Designing a minibinder for a Thalassobaculum carrier domain-containing protein

How does a small protein cover an oily patch while also satisfying the charges around it? This site on a carrier domain-containing protein from Thalassobaculum places leucines, a methionine and a tyrosine beside acidic and basic side chains, which are costly to take out of water without a partner.

Target sequence: MSAERFETVCAVVAETLDVDRAEIDADTCSATLPLWDSLAHLMIINAVEKRFDIVLPRRDAYTVRNVGELAGLVDRQLATGA

Starting binder, 79 residues: SRRDEEEARFMVEQMTRLLYAFRRRMEEASGSPEARERLERLSRRIKSIARRDIRRLEEEGNEELARELKRVFREVFGQ

Predicted complex (target, then binder):
């Protein structure tokens, strides 16, 4: 996974949550950032899908545990040509 | 396909749960101007996402699921 792609995912997450980019890293999740509740999770998935013009597997998207896993899911989806 | 229909059903179930959770948040709002403004911004974002999901269901031919999600959308946002 490229550093540019990971950075883009982090930027999308930060923008969606309306927090500073510096608050987001690979380990960021609902436990480390209380603003990331279930509704925020939905908005993050939608924002990522729009940014990359992809459709993530729904079950996988709703079950990622942190930003690192989300970026990995994006990378795998882009690799399959979806 | 059966996999695609299962994914569509899962999406509708998750969106339905989130729409009702949002309605409860609106009903429980303290009434502070700050809390109301935040809920309005969230409402606009959720509506946009739900409308996209409904459109996608219709484009896929999942008309029953689309009608189900439209019904929930109206219940939560259309009074």
């Amino acid at each position: 996974m490229s550093a540019e792609r990971f950075e883009t995912v982090c930027a999308v997450v930060a923008e969606t949550l309306d927090v500073d980019r510096a608050e987001i890293d690979a380990d960021t999740c609902s436990a480390t950032l209380p603003l990331w509740d279930s509704l925020a999770h939905l908005m993050i998935i939608n924002a990522v899908e729009k940014r990359f013009d992809i459709v993530l597997p729904r079950r996988d998207a709703y079950t990622v545990r942190n930003v690192g896993e989300l970026a990995g899911l994006v990378d795998r989806q882009l690799a399959t040509g979806a | 396909s059966r996999r695609d229909e299962e994914e569509a059903r899962f999406m509708v179930e998750q969106m339905t749960r989130l729409l009702y959770a949002f309605r409860r948040r609106m009903e429980e709002a303290s009434g502070s101007p700050e809390a109301r403004e935040r809920l309005e911004r969230l409402s606009r974002r959720i509506k946009s996402i739900a409308r996209r999901d409904i459109r996608r269901l219709e484009e896929e031919g999942n008309e029953e699921l689309a009608r189900e999600l439209k019904r929930v959308f109206r219940e939560v946002f259309g009074q």

All structures and binding effects described here are predicted by computation, not measured at the bench.

At the start, the binder's first helix lies against target S38, L39, L42, R58, R59 and Y62, and forms a salt bridge with target D37. Its second helix meets target L39, L42, M43, N46 and E49. Each mutant is made from the running best, initially the starting design, and compared with it.

1. What happens when the binder takes M15->V in its first helix and L42->M in its second? Result: The modelled interaction is essentially unchanged, and the starting design stays. Binder M15 rests on target L42, whereas the shorter valine finds no lasting partner, and binder I49 also loses that leucine. Binder position 42 meets target M43 with either side chain.

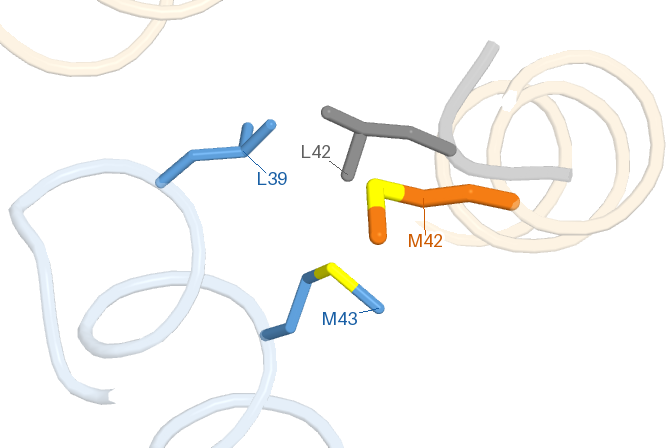
Binder L42->M near target L39 and M43, with the old side chain in gray, the new one in orange and target residues in blue. Only one of the repeated predictions is pictured each time, with dashes for its possible hydrogen bonds; only those that persist from model to model count as bonds in the text.

2. How does the binder fare with two shorter side chains in the first helix, E7->D and L18->T? Result: It is predicted to bind more tightly and becomes the running best. Binder E7 only grazes target R59, but D7 forms a salt bridge with it. Binder T18 keeps target L39 while giving up the leucine's packing against target S38 and L42. The new charge pair may outweigh that loss, though the replacements are not tested separately.

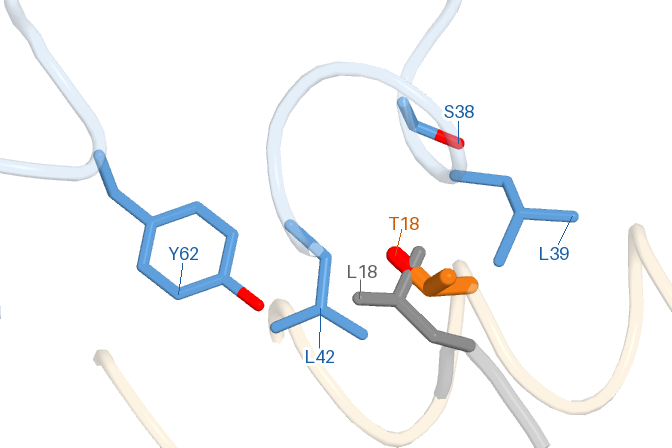
Binder L18->T with target S38, L39, L42 and Y62.

3. What follows from E40->D in the second helix and N62->F in the loop after it? Result: The modelled interface improves, and both replacements are carried forward. Neither position holds a steady contact with the target, before or after. Binder R56 no longer sits near the like charge of target R58, which could ease repulsion, but no direct contact explains the gain.

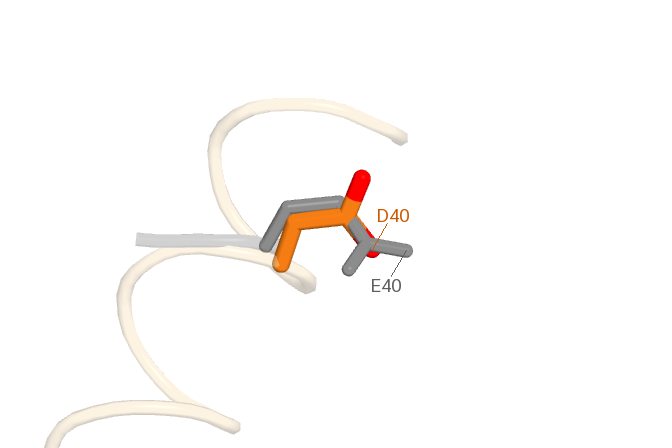
Binder E40->D, with no target residue near enough to draw.

4. Suppose the second helix receives I49->P alone: what then? Result: The modelled interaction gets much weaker, so isoleucine stays. Binder I49 spans target L42, M43 and N46, while proline retains only N46. Binder R45 and R52 gain hydrogen bonds to the backbone of target T16 and I54, respectively, but these apparently cannot replace the hydrophobic packing. Proline may also distort the helix here.

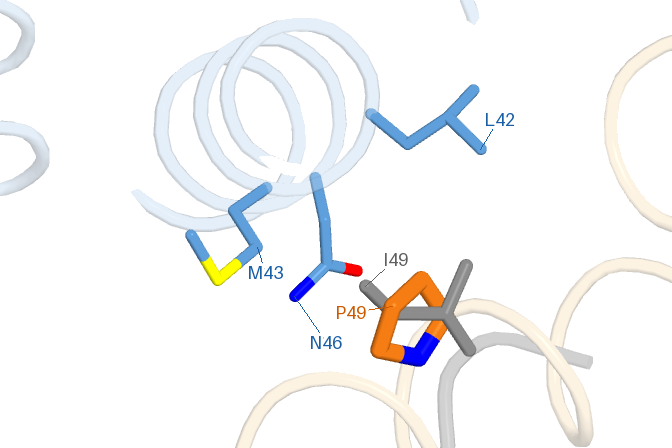
Binder I49->P with target L42, M43 and N46.

5. What comes of pairing M11->Q in the first helix with R56->M in the second? Result: The pair is predicted to weaken binding greatly and is dropped. Binder M11 lies against target R58 and Y62, and the more polar glutamine keeps only R58. At binder position 56, methionine loses both the salt bridge to target E49 and the packing on target V55. Contacts with target M43 and N46 also fall away elsewhere, and either replacement could be responsible.

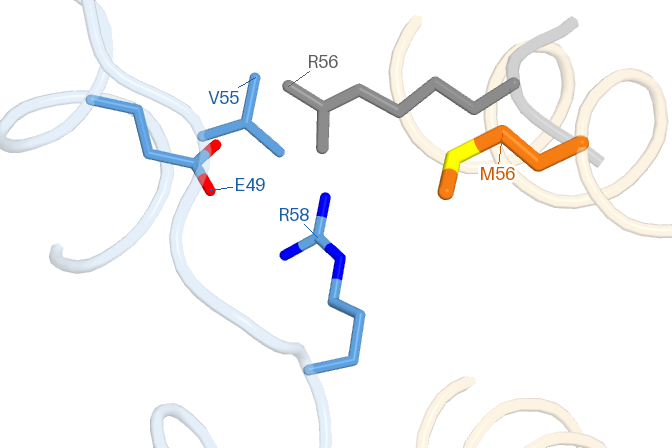
Binder R56->M with target E49, V55 and R58.

6. What does M15->V do by itself on the present running best? Result: This mutant is superior by the score and takes over. Valine merely brushes target L42 and Y62, where methionine packed against L42. Meanwhile binder D7 and A8 settle against target R59 and R58, and binder R45 leaves target M43. A smaller side chain may let the first helix seat differently. Mutant 1 has another background and a second replacement, either of which could mask this effect.

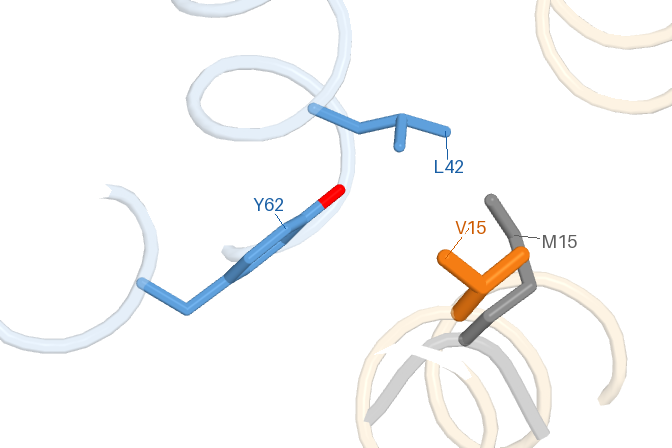
Binder M15->V with target L42 and Y62.

7. How is I49->E received in the second helix? Result: The mutant is far inferior by the score and is set aside. No reliable bound arrangement emerges, so its contacts cannot be described. The isoleucine it replaces touches target L42, M43 and N46, and a likely explanation is the cost of burying a carboxylate against that largely nonpolar surface.

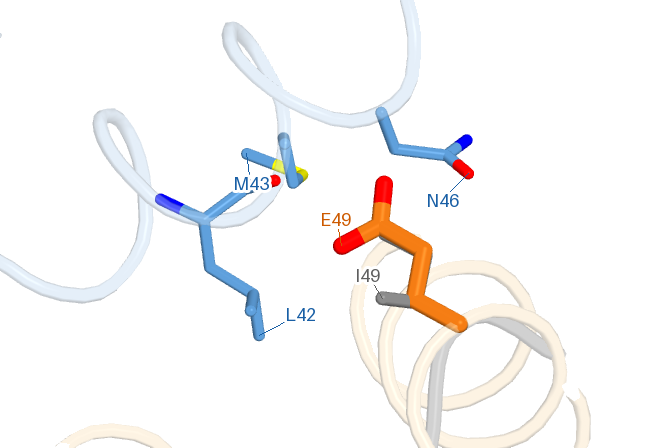
Binder I49->E, laid onto the earlier design's pose, with target L42, M43 and N46.

8. What is the effect of I46->V in the second helix together with E63->Y in the third? Result: Predicted binding stays about level, and neither replacement is kept. Binder I46 rests on target L39, which valine, one carbon smaller, scarcely reaches. Binder position 63 has no lasting target contact as either glutamate or tyrosine.

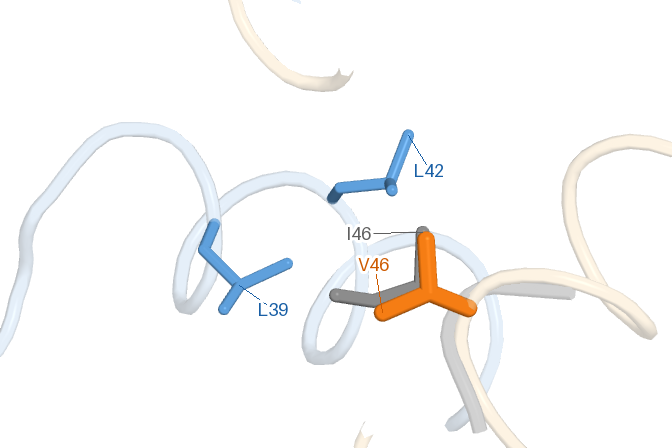
Binder I46->V with target L39 and L42.

9. And what about I46->V on its own? Result: Again the modelled interaction holds steady, and the running best keeps I46. The contact with target L39 fades as before. Trimming this side chain therefore seems to cost little in this design, and the comparison suggests that E63->Y in mutant 8 is close to neutral too.

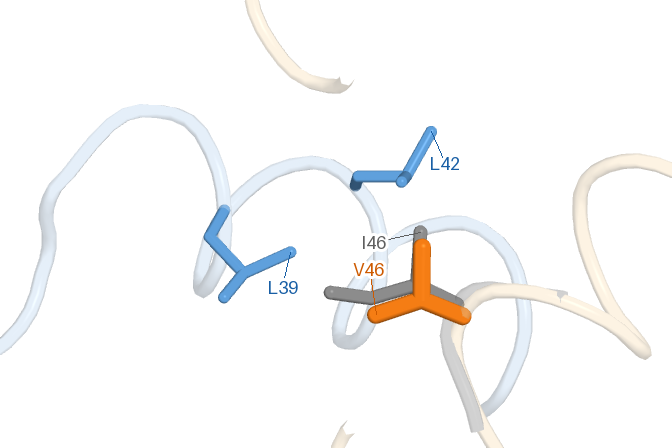
The single binder replacement I46->V beside target L39 and L42.

10. Where do A21->G in the first helix and S48->P in the second lead? Result: The modelled interaction gets stronger, giving a new running best. Neither position steadily touches the target in either form, yet binder V15 now packs against target L42 and binder R45 returns to target M43. Glycine and proline usually destabilize helices. Here they may allow a small adjustment that brings other residues into contact, although that is only an inference.

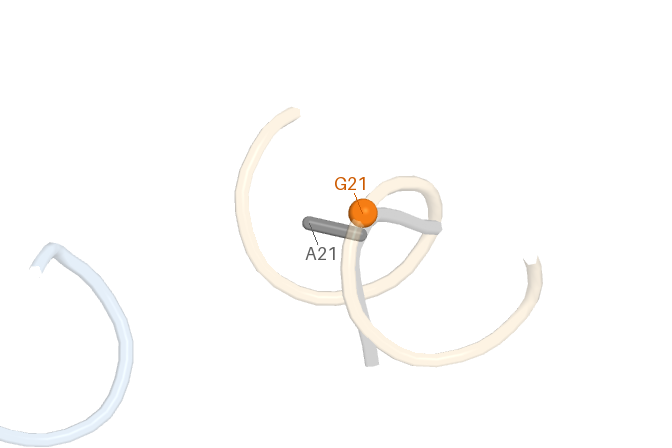
Binder A21->G, with no target residue within drawing range.

11. What if the first helix takes F10->W and the second takes R56->K? Result: The modelled interface deteriorates sharply, and both are discarded. Tryptophan keeps the phenylalanine's contacts with target R59 and T63 and adds Y62. Lysine preserves the salt bridge to target E49, but loses target V55 and sits near the positive charge of target R58. Binder D7 and A8 lose their packing, and binder T18 its hydrogen bond to target S38. The larger ring may displace the first helix, the lysine may be repelled, or both.

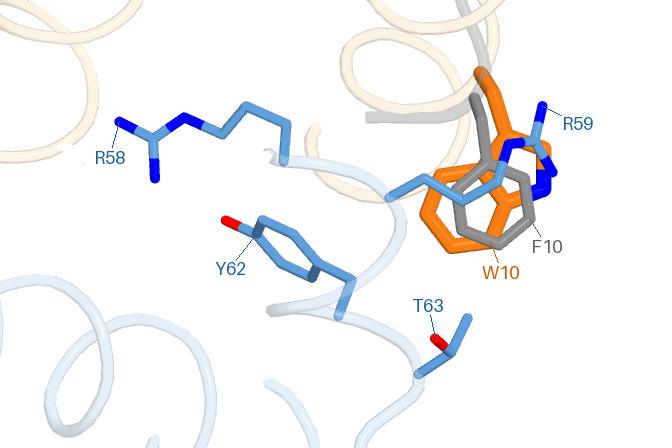
Binder F10->W with target R58, R59, Y62 and T63.

12. How do D7->E in the first helix and R45->Q in the second play out? Result: The mutant is predicted to bind more weakly, so D7 and R45 remain. Glutamate keeps the salt bridge and packing with target R59 and even adds a hydrogen bond to its backbone. Glutamine hardly reaches target M43, on which the longer arginine rested. That loss is a plausible cause, but the two effects cannot be separated.

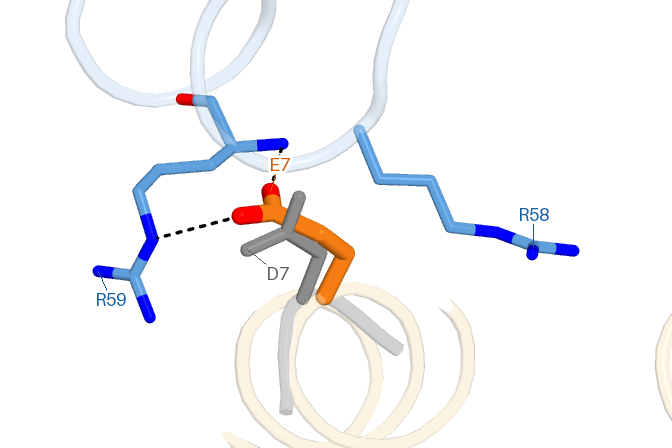
Binder D7->E with target R58 and R59.

13. What do S43->R, D53->I and E60->D, all in the second helix, do together? Result: They are predicted to strengthen binding, and all enter the running best. Binder position 43 still has no steady partner, I53 lightly touches target L42 and Y62, and D60 preserves the glutamate's salt bridge to target R58. Elsewhere binder F10 gains target Y62 and binder I46 gains target L42 and M43, while binder A8 leaves target R58. Removing a charge near the hydrophobic patch may allow closer packing, though no single replacement can be credited.

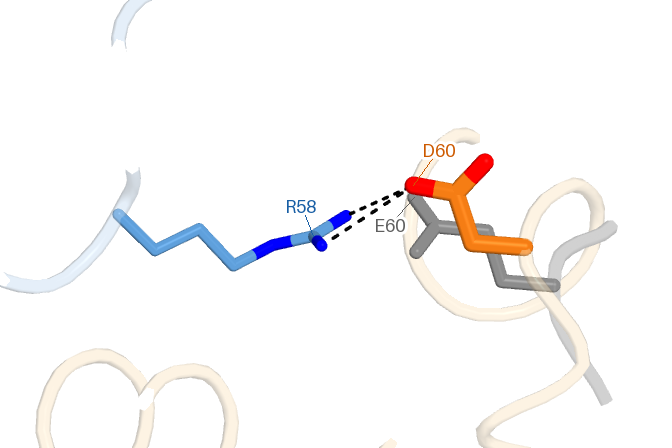
Binder E60->D with target R58.

14. What should we expect from E6->D in the first helix and I49->L in the second? Result: This mutant is inferior by the score and is not retained. Either acid at binder position 6 only skims target R59. Leucine meets the same target residues as isoleucine, L42, M43 and N46, but binder I46 loses target L42. Different branching may disturb the neighboring packing, though the contacts offer only this small clue.

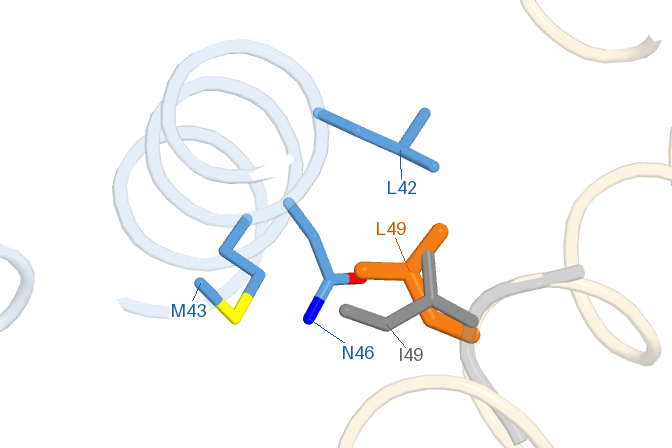
Binder I49->L with target L42, M43 and N46.

15. How does I49->L behave alongside D7->N in the first helix and F62->V in the loop? Result: By the score the mutant is greatly inferior, and the running best stands. It has no dependable docked position from which to read contacts. Asparagine removes the charge that paired with target R59, and valine removes the ring of binder F62, which by now lies against target R58. Both losses may add to any cost of the leucine.

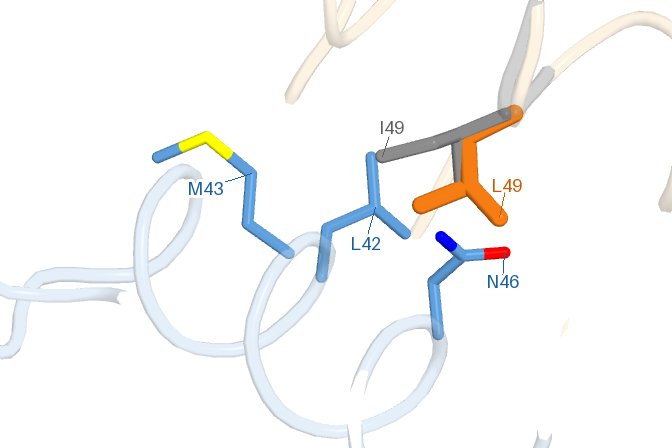
Binder I49->L, superimposed on the earlier design's pose, with target L42, M43 and N46.

16. What happens when I46->W accompanies I49->L, one helical turn away? Result: Predicted binding is much weaker, and both isoleucines stay. The binder shifts on the target. Tryptophan hydrogen-bonds to the backbone of target T16 and lies against L39, A40 and M43, while leucine meets target M43, N46 and A47, so neither covers target L42. Binder R41 gains a salt bridge to target D18, but binder F10 loses target R59 and T63, and binder M11 loses target R58. The added bulk probably levers the binder out of position.

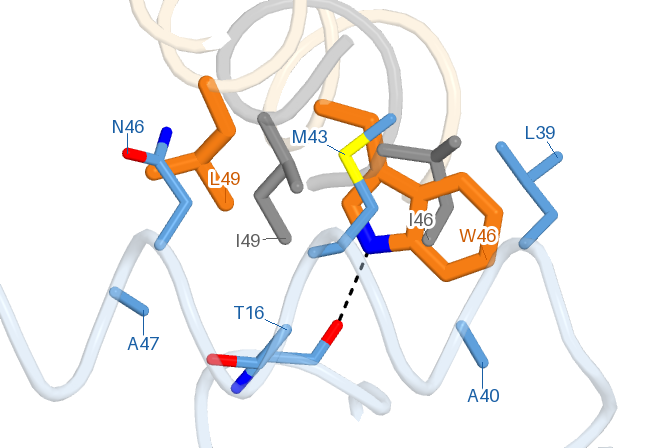
Binder I46->W and I49->L, with the old binder laid onto the new pose, beside target T16, L39, A40, M43, N46 and A47.

17. What do M11->V in the first helix and D60->E in the second bring? Result: The modelled interaction gets weaker, so neither is adopted. Valine still touches target R58 and Y62, and glutamate still pairs with target R58. However, binder F10 and Q14 lose target Y62 and binder F62 loses target R58, even as binder A8 regains that arginine. The longer, flexible methionine may support the surrounding packing better, though the change of acid could also matter.

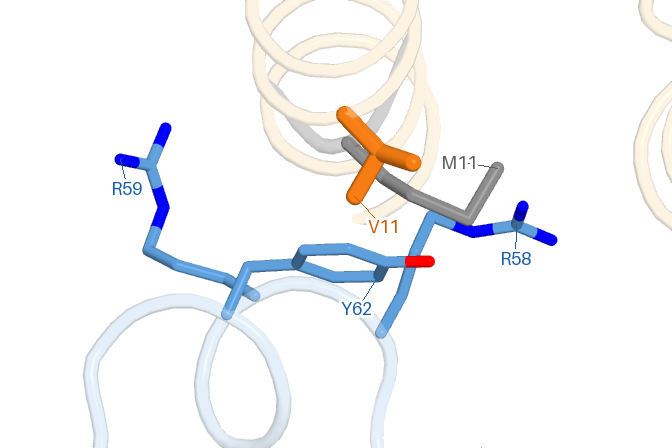
Binder M11->V with target R58, R59 and Y62.

18. How does the design respond to M11->R and Q14->A, both in the first helix? Result: It is far inferior by the score, and the running best is unchanged. No trustworthy complex is predicted. In the running best, binder M11 lies against target R58 and Y62, and binder Q14 against Y62. Arginine would plausibly be repelled by target R58, and alanine may be too short to reach the tyrosine.

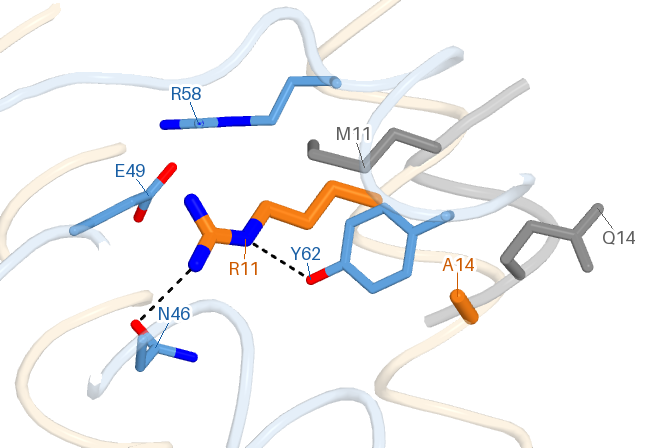
Binder M11->R and Q14->A with target N46, E49, R58 and Y62.

The overall best is mutant 13, which carries E7->D, M15->V, L18->T, A21->G, E40->D, S43->R, S48->P, D53->I, E60->D and N62->F. It is far superior to the start by the score, and its interface is predicted with confidence.

Final sequence: SRRDEEDARFMVEQVTRTLYGFRRRMEEASGSPEARERLDRLRRRIKPIARRIIRRLEEDGFEELARELKRVFREVFGQ

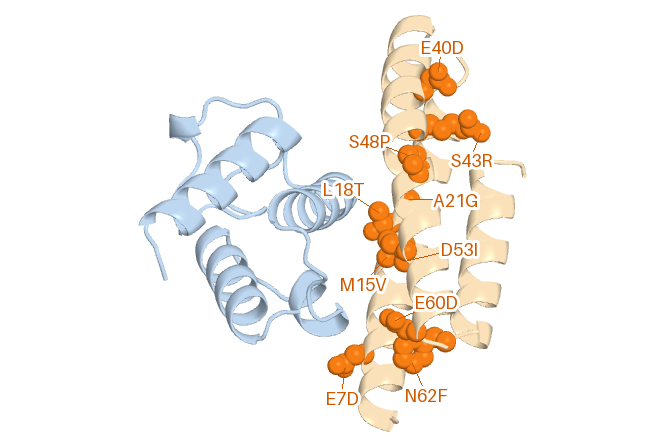
The whole final complex, with the target in pale blue, the binder in pale orange and side chains that differ from the start as orange spheres.

So what does this target want from a binder? The predictions favor medium-sized hydrophobic side chains over target L39, L42 and M43, supplied by binder I46 and I49 and flanked by binder F22, L42 and R45. Position 49 gives the clearest lesson: proline and glutamate each do far worse than isoleucine, and every mutant with leucine there loses, though always alongside other replacements. Valine is tolerated at position 46 where tested, whereas the mutant with tryptophan shifts out of place.

Around target R58, R59 and Y62, the predictions favor the ring of binder F10, the flexible nonpolar M11 and the long polar Q14, with binder F62 also against target R58. The smaller V15 and T18 suit the middle of the first helix, where the threonine hydrogen-bonds to target S38. At the rim, the favored design pairs opposite charges: binder D7 with target R59, binder D60 with target R58, binder R25 with target D37, and binder R52 with target E49.

The predictions argue most directly against an acid or proline at binder position 49. With less certainty, because the replacements come in combination, they also argue against tryptophan at 10 or 46, a polar or short side chain at 11, and giving up the arginines at 45 and 56, whose long side chains pack against target M43 and V55.